The target was the damage-inducible protein DinB from Chloroflexota.

Target sequence: MFRHQFDYHWHTTFRLLDLAANLIEADYQGHPGYGHGSIHSLLVHLLQTDWAWRQALETGLQQPPLPAEGFPNLMAVKGGFLAEKAAWGSFLDGLAPEEVETEITLTTRRGNPVEFPRWRILQHVVLHGMQHHSELARRLTEHGQSPGNIDFIFYPASAS

Starting minibinder sequence: SLTDEELFEELRKRFDGVNPKMSPEDYVLLLLYDLSFFMTIARVELEAGNLSEEVKAAAREDLALMQRMYAAGQRKLEEVRAAR

Backbone model:
């Protein structure tokens, strides 16, 4: 079941958002000159991709990402993640266990049908989240806001 | 035949002028993230067993263009970072 993995995903995301709230704006928006840009741009990217994969699962359509202009600051990003957590929760609650193994047909932007097992998309969202959680944790640590241990194996024990 | 500037402009056009009040670096990074998502979908199309060779040939051509656009975007990112 993917519920535990998504609970970890949201918990870790919101833990990192809470730590980011302790930064001055210059540190939150600052660019290190390497990697994937500012803490803000990493968070917007994670939000955009969580949204896009949920759209793919719910509609079967490849969507362009949410416009970044809708998320100009940390408060807007946190609002976006609150909405995504709720919408993903509703989607997962409505997904029968046997449906996890079945395929959906995703219509690409060129109109071509491509089949994905639902579990592969669900797993990708969690793994993609871990990739970006790791970079965010490093960036936050550089500014004195380390999340400490975020290893999945210790969740929910590491949740406190 | 297309220059880096023409490739970067094509990247911008495909995402319909996402034009936030964000830094030039953040803007280029977000364009590259968007492009990488669509490149992933094109790669999946190429591996699908149910699509015709005509459709796969079109996907290869579009993927090849997107790869060039991505490289041009990365070079633009280097320019933006160097100008800071």
């Amino acid at each position: 079941m993917f519920r535990h993995q998504f609970d970890y995903h949201w918990h870790t995301t919101f833990r990192l958002l809470d730590l980011a709230a302790n930064l001055i704006e210059a540190d939150y928006q600052g660019h290190p000159g390497y990697g994937h840009g500012s803490i803000h741009s990493l968070l917007v990217h994670l939000l955009q991709t969580d949204w896009a994969w949920r759209q793919a699962l719910e509609t079967g359509l490849q969507q362009p990402p949410l416009p970044a202009e809708g998320f100009p600051n940390l408060m807007a990003v946190k609002g976006g993640f609150l909405a995504e957590k709720a919408a993903w929760g509703s989607f997962l609650d409505g997904l029968a266990p046997e449906e996890v193994e079945t395929e959906i047909t995703l219509t690409t932007r060129r109109g071509n049908p491509v089949e994905f097992p639902r579990w592969r998309i669900l797993q990708h969202v969690v793994l993609h989240g871990m990739q970006h959680h790791s970079e965010l944790a490093r960036r936050l640590t550089e500014h004195g806001q380390s999340p400490g241990n975020i290893d999945f194996i210790f969740y929910p024990a590491s949740a406190s | 035949s297309l220059t880096d500037e023409e490739l970067f402009e094509e990247l911008r056009k495909r995402f319909d002028g996402v034009n936030p009040k964000m830094s030039p670096e953040d803007y280029v990074l977000l364009l590259l993230y968007d492009l990488s998502f669509f490149m992933t979908i094109a790669r999946v199309e190429l591996e699908a067993g149910n699509l015709s060779e005509e459709v796969k040939a079109a996907a290869r051509e579009d993927l090849a263009l997107m790869q060039r656009m991505y490289a041009a975007g990365q070079r633009k990112l280097e320019e933006v970072r160097a100008a800071r």

Nothing was measured at the bench; every structure and every effect on binding was predicted by a model.

The first variant carried I41K, in the binder's second helix, where the isoleucine had rested against target Q62 and T108. Bearing this substitution, the binder was predicted to bind far less strongly than the starting design, which remained the reference, the best design so far. The variant could not be placed reliably on the target. A plausible reading is that the site needed a nonpolar side chain and could not repay the cost of partly burying a charge.

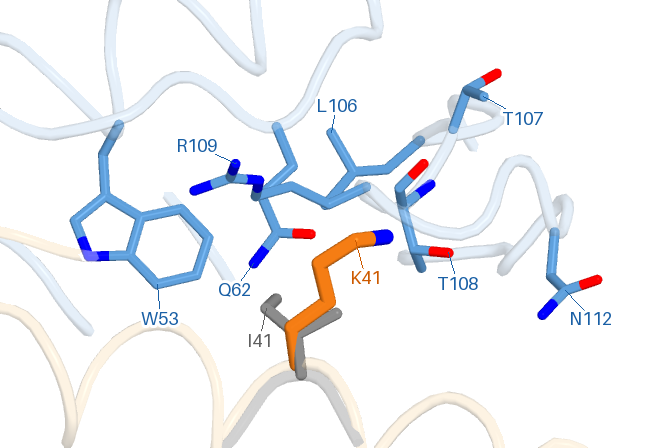
I41K laid onto the reference pose near target Q62 and T108, with the old side chain in gray, the new one in orange and target residues in blue. Only one of the repeated predictions is pictured each time, with dashes for its possible hydrogen bonds; a bond that most other predictions lack is treated as absent in the text.

In the third helix, R81K replaced an arginine that lay against target G33 and Y34 and hydrogen-bonded to the backbone of G35. The sequence containing R81K bound with about the same predicted tightness, and the reference was kept. The lysine held no steady contact, while binder E25 gained a hydrogen bond to target H31. The arginine's contacts with this loop apparently added little, or were easily offset.

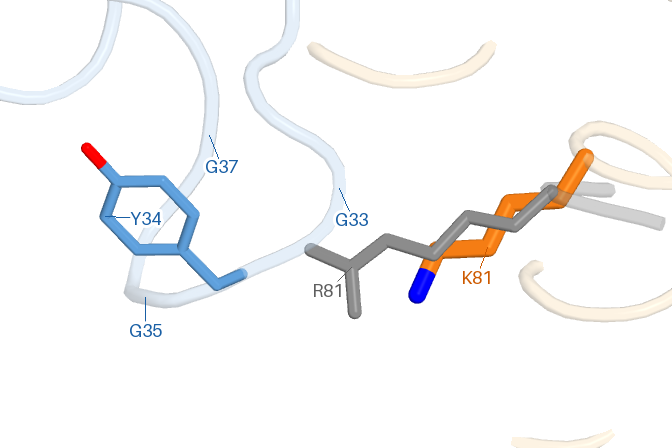
R81K beside target G33, Y34 and G35.

The next variant combined S23D and E45R. Binder S23, in a loop, had hydrogen-bonded to target H31. Binder E45, in the second helix, had hydrogen-bonded to target T108 and N112, touched V114 and formed a salt bridge with R110. In the model, the pair rendered the binder far less sticky toward the target, and it was set aside. No dependable pose emerged. Placing a positive charge beside target R110 was the likelier cause, although this variant did not separate the two substitutions.

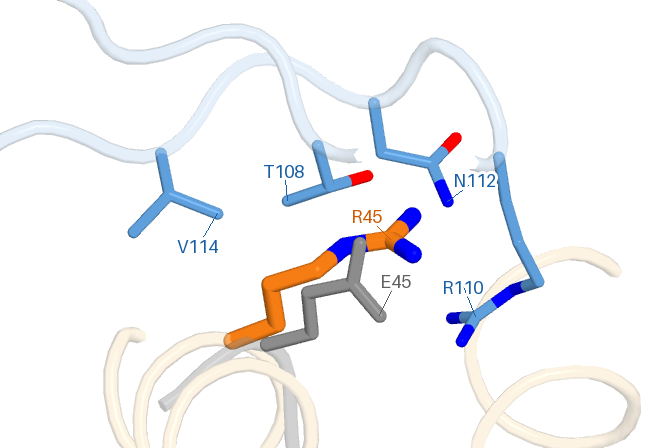
E45R laid onto the reference pose among target T108, R110, N112 and V114.

V18F and L51Y put aromatic rings at two loop positions of the binder. V18 had made no lasting contact, whereas L51 had leaned on target N112. Binding was expected to be weaker than the reference's, and neither substitution was retained. The variant's placement was uncertain, so contacts could not explain the loss. Either ring might have crowded the interface or altered its own loop.

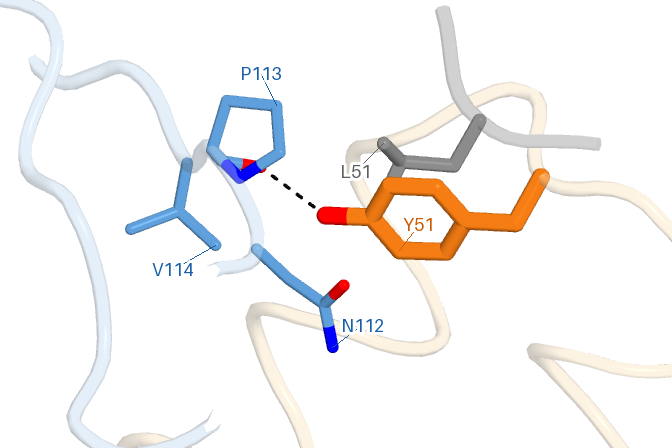
L51Y near target N112, P113 and V114.

F38D exchanged a second-helix phenylalanine, which had lain against target Q62 and R109, for a small acid. With this substitution, the binder was predicted to bind far more strongly, and the variant became the reference. D38 hydrogen-bonded to target Q62, stayed against R109 and formed salt bridges with R109 and R110. Nearby, binder F37 gained contact with target A52, and binder I41 with target W53. A carboxylate probably suited this polar, positively charged patch much better than a bulky hydrophobic ring had.

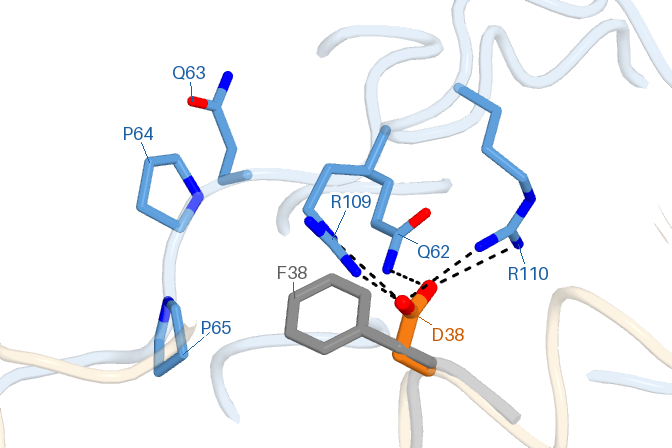
F38D with target Q62, R109 and R110.

Two further substitutions in the binder's second helix, L29V and V44L, shortened one aliphatic side chain and lengthened another. The leucine had touched target H36, and the valine target V114 and F116. The sequence containing both was computed to bind more tightly and took over as the reference. V29 met target H36 and G37, while L44 only grazed target W53, V114, F116 and R120. Binder N50 reached target E115, and the hydrogen bonds around target H31 were rearranged. A better overall seating of the helix may have been responsible, but neither substitution could be credited alone.

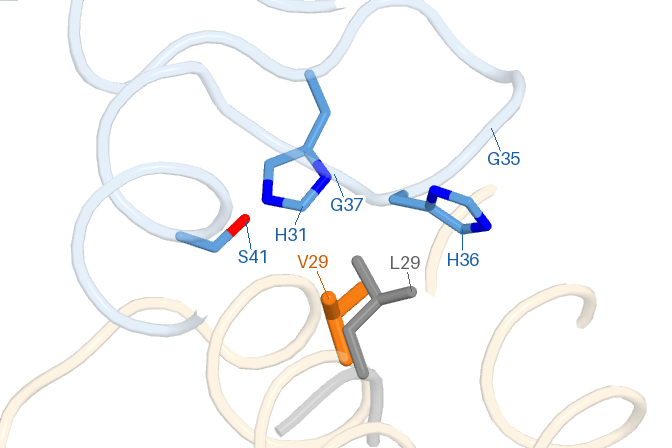
L29V next to target H36 and G37.

D34L removed a charge from the second helix, where the aspartate had rested on target P65. The substitution left the modelled binder about as sticky as before and was not adopted. Leucine kept the contact with P65, which suggested that this contact did not depend on charge. Binder D38 lost its salt bridge to target R110 without evident net cost.

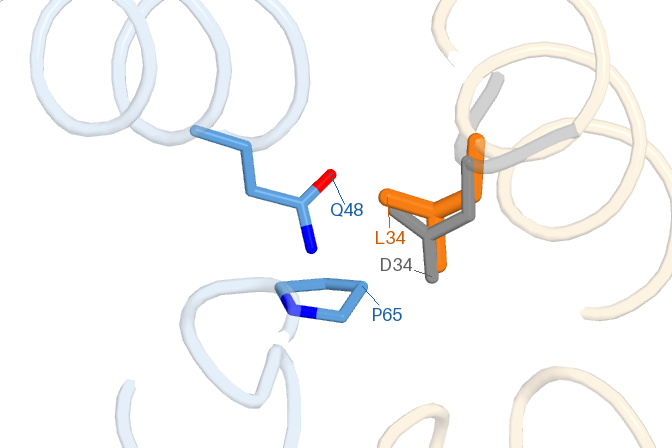
D34L beside target Q48 and P65.

D38E lengthened the binder acid that engaged target Q62, R109 and R110. For this variant, expected binding was on par with that of the reference, which kept D38. The glutamate preserved the hydrogen bond to Q62 but neither salt bridge. The advantage over phenylalanine therefore seemed to lie in having an acidic, hydrogen-bonding group here, more than in any particular ion pair.

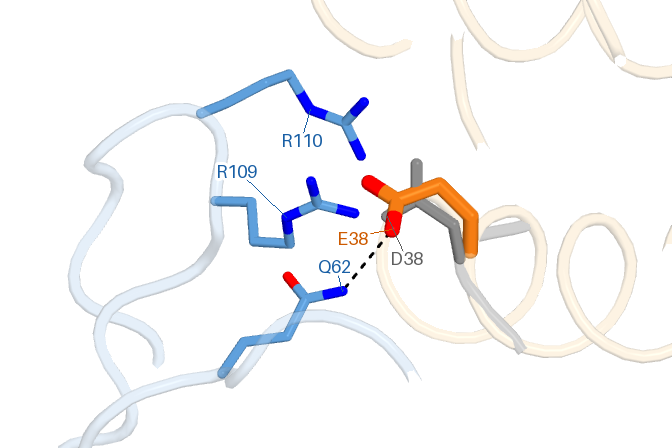
D38E with target Q62, R109 and R110.

S23D was then paired with L30Y. In the reference, binder S23 only brushed target H31, and L30, in the second helix, sat against target S41 and V44. Bearing both substitutions, the binder was predicted to bind more strongly, and both were carried forward. D23 still made only glancing contact with H31, whereas Y30 kept the leucine's partners and extended to target A68. Binder T40 also met target W53, and binder N50 bonded to the backbone of target E115. The ring's longer reach may have helped, though its effect was not isolated. That D23 was tolerated here pointed to E45R as the cause of the earlier loss.

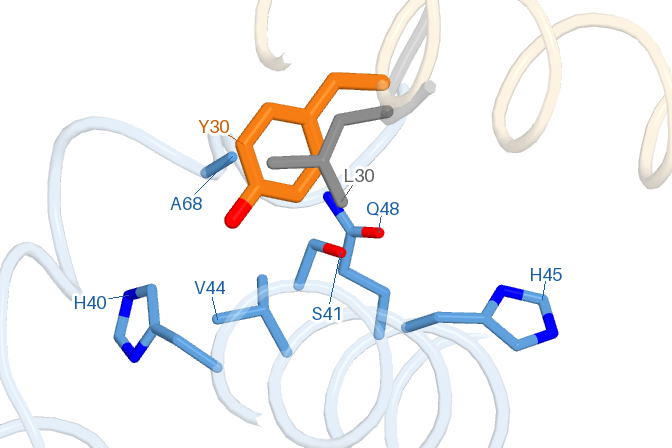
L30Y among target S41, V44 and A68.

The following variant combined Y30L with R81Q, removing that tyrosine from target S41, V44 and A68 and the arginine from the target loop of G33 to G35. This sequence bound with essentially unchanged computed tightness, so the reference stood. L30 lost the contact with A68, and Q81 scarcely reached G35, but binder G17 gained backbone hydrogen bonds with target A68 and E69. Those bonds may have compensated, or the tyrosine may have mattered less than its added contact implied.

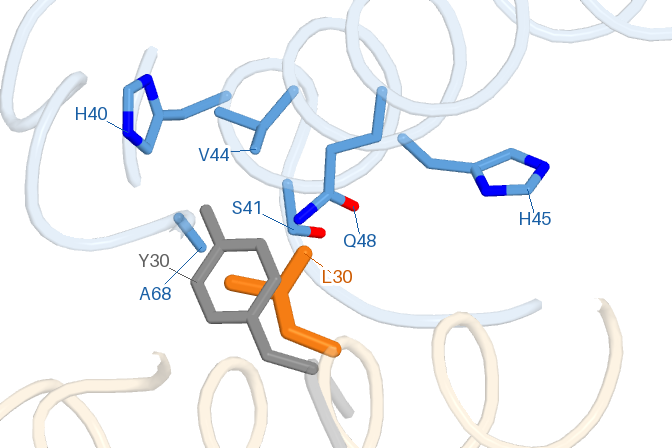
Y30L among target S41, V44 and A68.

R14K altered a first-helix arginine that stood close to the like charge of target R109. By prediction, it made the binder neither more nor less sticky, and R14 was retained. The lysine lay near both target R109 and R110, and salt bridges from binder D38 and D62 to those arginines were lost. Because the positive charge was conserved, any repulsion presumably persisted.

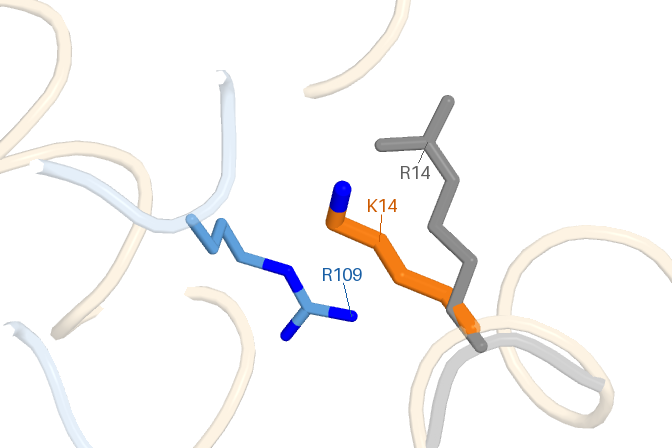
R14K near target R109.

E25A truncated a second-helix glutamate that touched target H31 and hydrogen-bonded to it. Binding was expected to match that of the reference, which stayed in place. Alanine still touched the histidine but could not form the side-chain bond. That bond was probably worth little, as is common where water competes for the same polar groups.

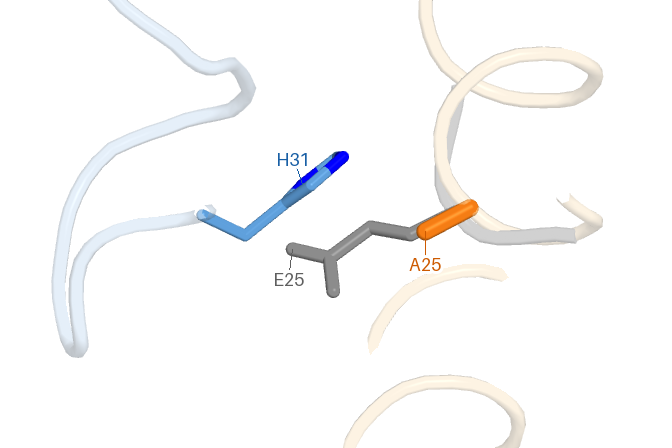
E25A beside target H31.

V29L and D34L were next made together. Binder V29 had been in light contact with target H36, G37 and S41, and binder D34 had rested on target P65. With the two leucines, the binder was predicted to bind less strongly, and the variant was dropped. L29 lay against H36, and L34 against target Q48 and P65. Packing was lost between binder F15 and target P65, binder Y30 and target S41, and binder D38 and target R109. Since D34L alone had been neutral in an earlier reference, the larger side chain at position 29 was the likelier cause, although a joint effect remained possible.

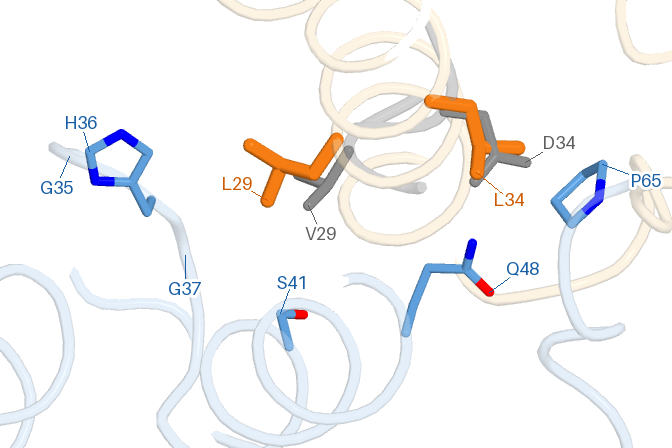
V29L and D34L with target H36, G37, S41, Q48 and P65.

F37Q and L77A replaced two hydrophobic binder residues. F37, in the second helix, had covered target A52 and W53, while L77, in the third, had just skimmed target G35. The sequence containing both bound about as tightly in the model and did not displace the reference. Q37 still lay against W53, A77 had no stable partner, and binder Y33 traded a hydrogen bond to the backbone of target H36 for one to target S41. An aromatic ring at position 37 thus appeared dispensable.

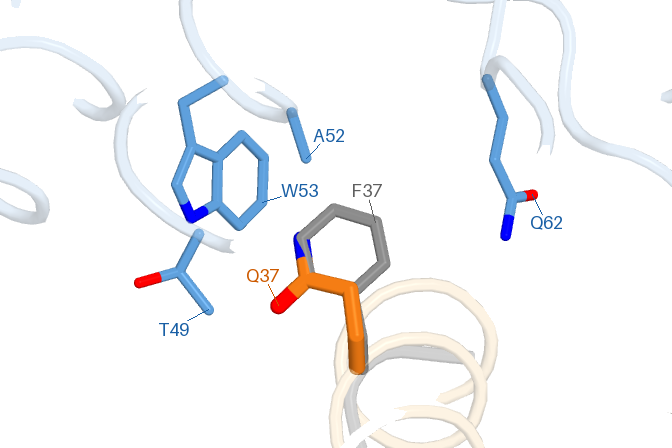
F37Q next to target A52 and W53.

E25K reversed the binder's charge beside target H31, and the accompanying M66E replaced a third-helix methionine at the fringe of target R110. Together they left the binder's predicted stickiness much the same, and neither was kept. K25 touched H31 without a hydrogen bond, while E66 formed salt bridges with target R109 and R110. The two effects may have cancelled, or another acid may have offered little to arginines already paired with binder carboxylates.

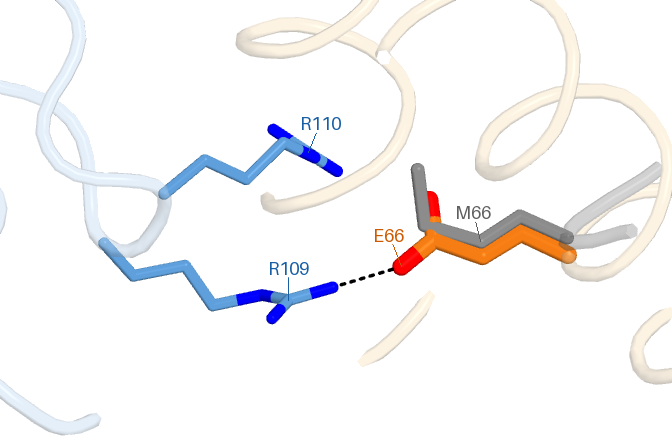
M66E with target R109 and R110.

R81H returned to the binder arginine that lay along target G33 and Y34 and bonded to the backbone of Y34 and G35. For this variant, expected binding was level with the reference's, and the arginine stayed. Histidine touched target H31 and G33 but made neither hydrogen bond. Together with the lysine and glutamine variants, this suggested that position 81 was permissive.

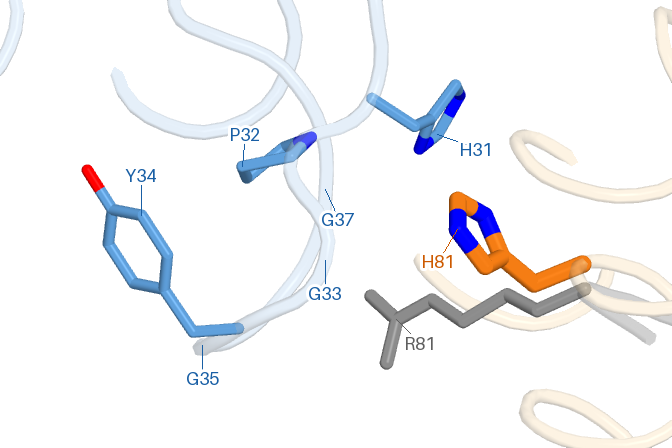
R81H near target H31, G33, Y34 and G35.

The best design overall was the reference carrying S23D, L29V, L30Y, F38D and V44L. It was predicted to bind far more strongly than the starting design, and its interface was modelled with confidence.

Final sequence: SLTDEELFEELRKRFDGVNPKMDPEDYVVYLLYDLSFDMTIARLELEAGNLSEEVKAAAREDLALMQRMYAAGQRKLEEVRAAR

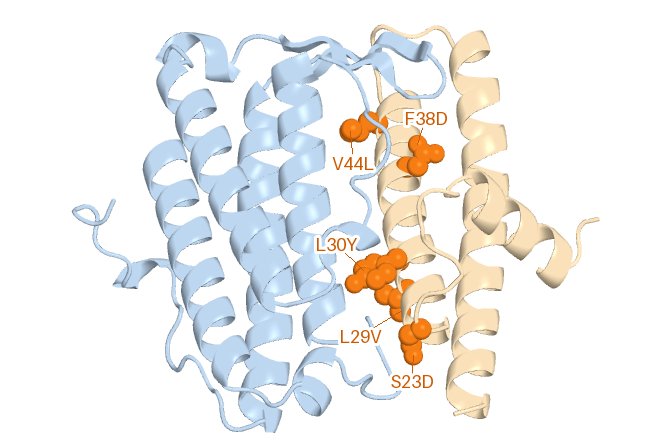
The whole final complex, with the target in pale blue, the binder in pale orange and the side chains that differ from the start as orange spheres.

The predictions favored a binder whose second helix presented acids to the target's R109 and R110. The clearest preference was at binder position 38, where aspartate far outperformed phenylalanine and glutamate served about as well as aspartate, both bonding to target Q62. They also favored keeping nonpolar I41 against target W53, Q62 and T108, and keeping E45 in its polar network with target T108, R110 and N112. On the weaker evidence of paired substitutions, they favored a compact valine at binder position 29 near target H36, with leucine at 44 near target F116. Tyrosine at 30 with aspartate at 23 was favored on similar terms, though the tyrosine was not indispensable.

Binder positions 25, 37 and 81 accepted quite different side chains despite their visible contacts, and extra salt bridges from position 66 brought no evident gain. The changes to avoid, by prediction, were a positive charge at 41 and probably at 45, a return to phenylalanine at 38, leucines at 29 and 34 together, and the pair of aromatic rings at loop positions 18 and 51.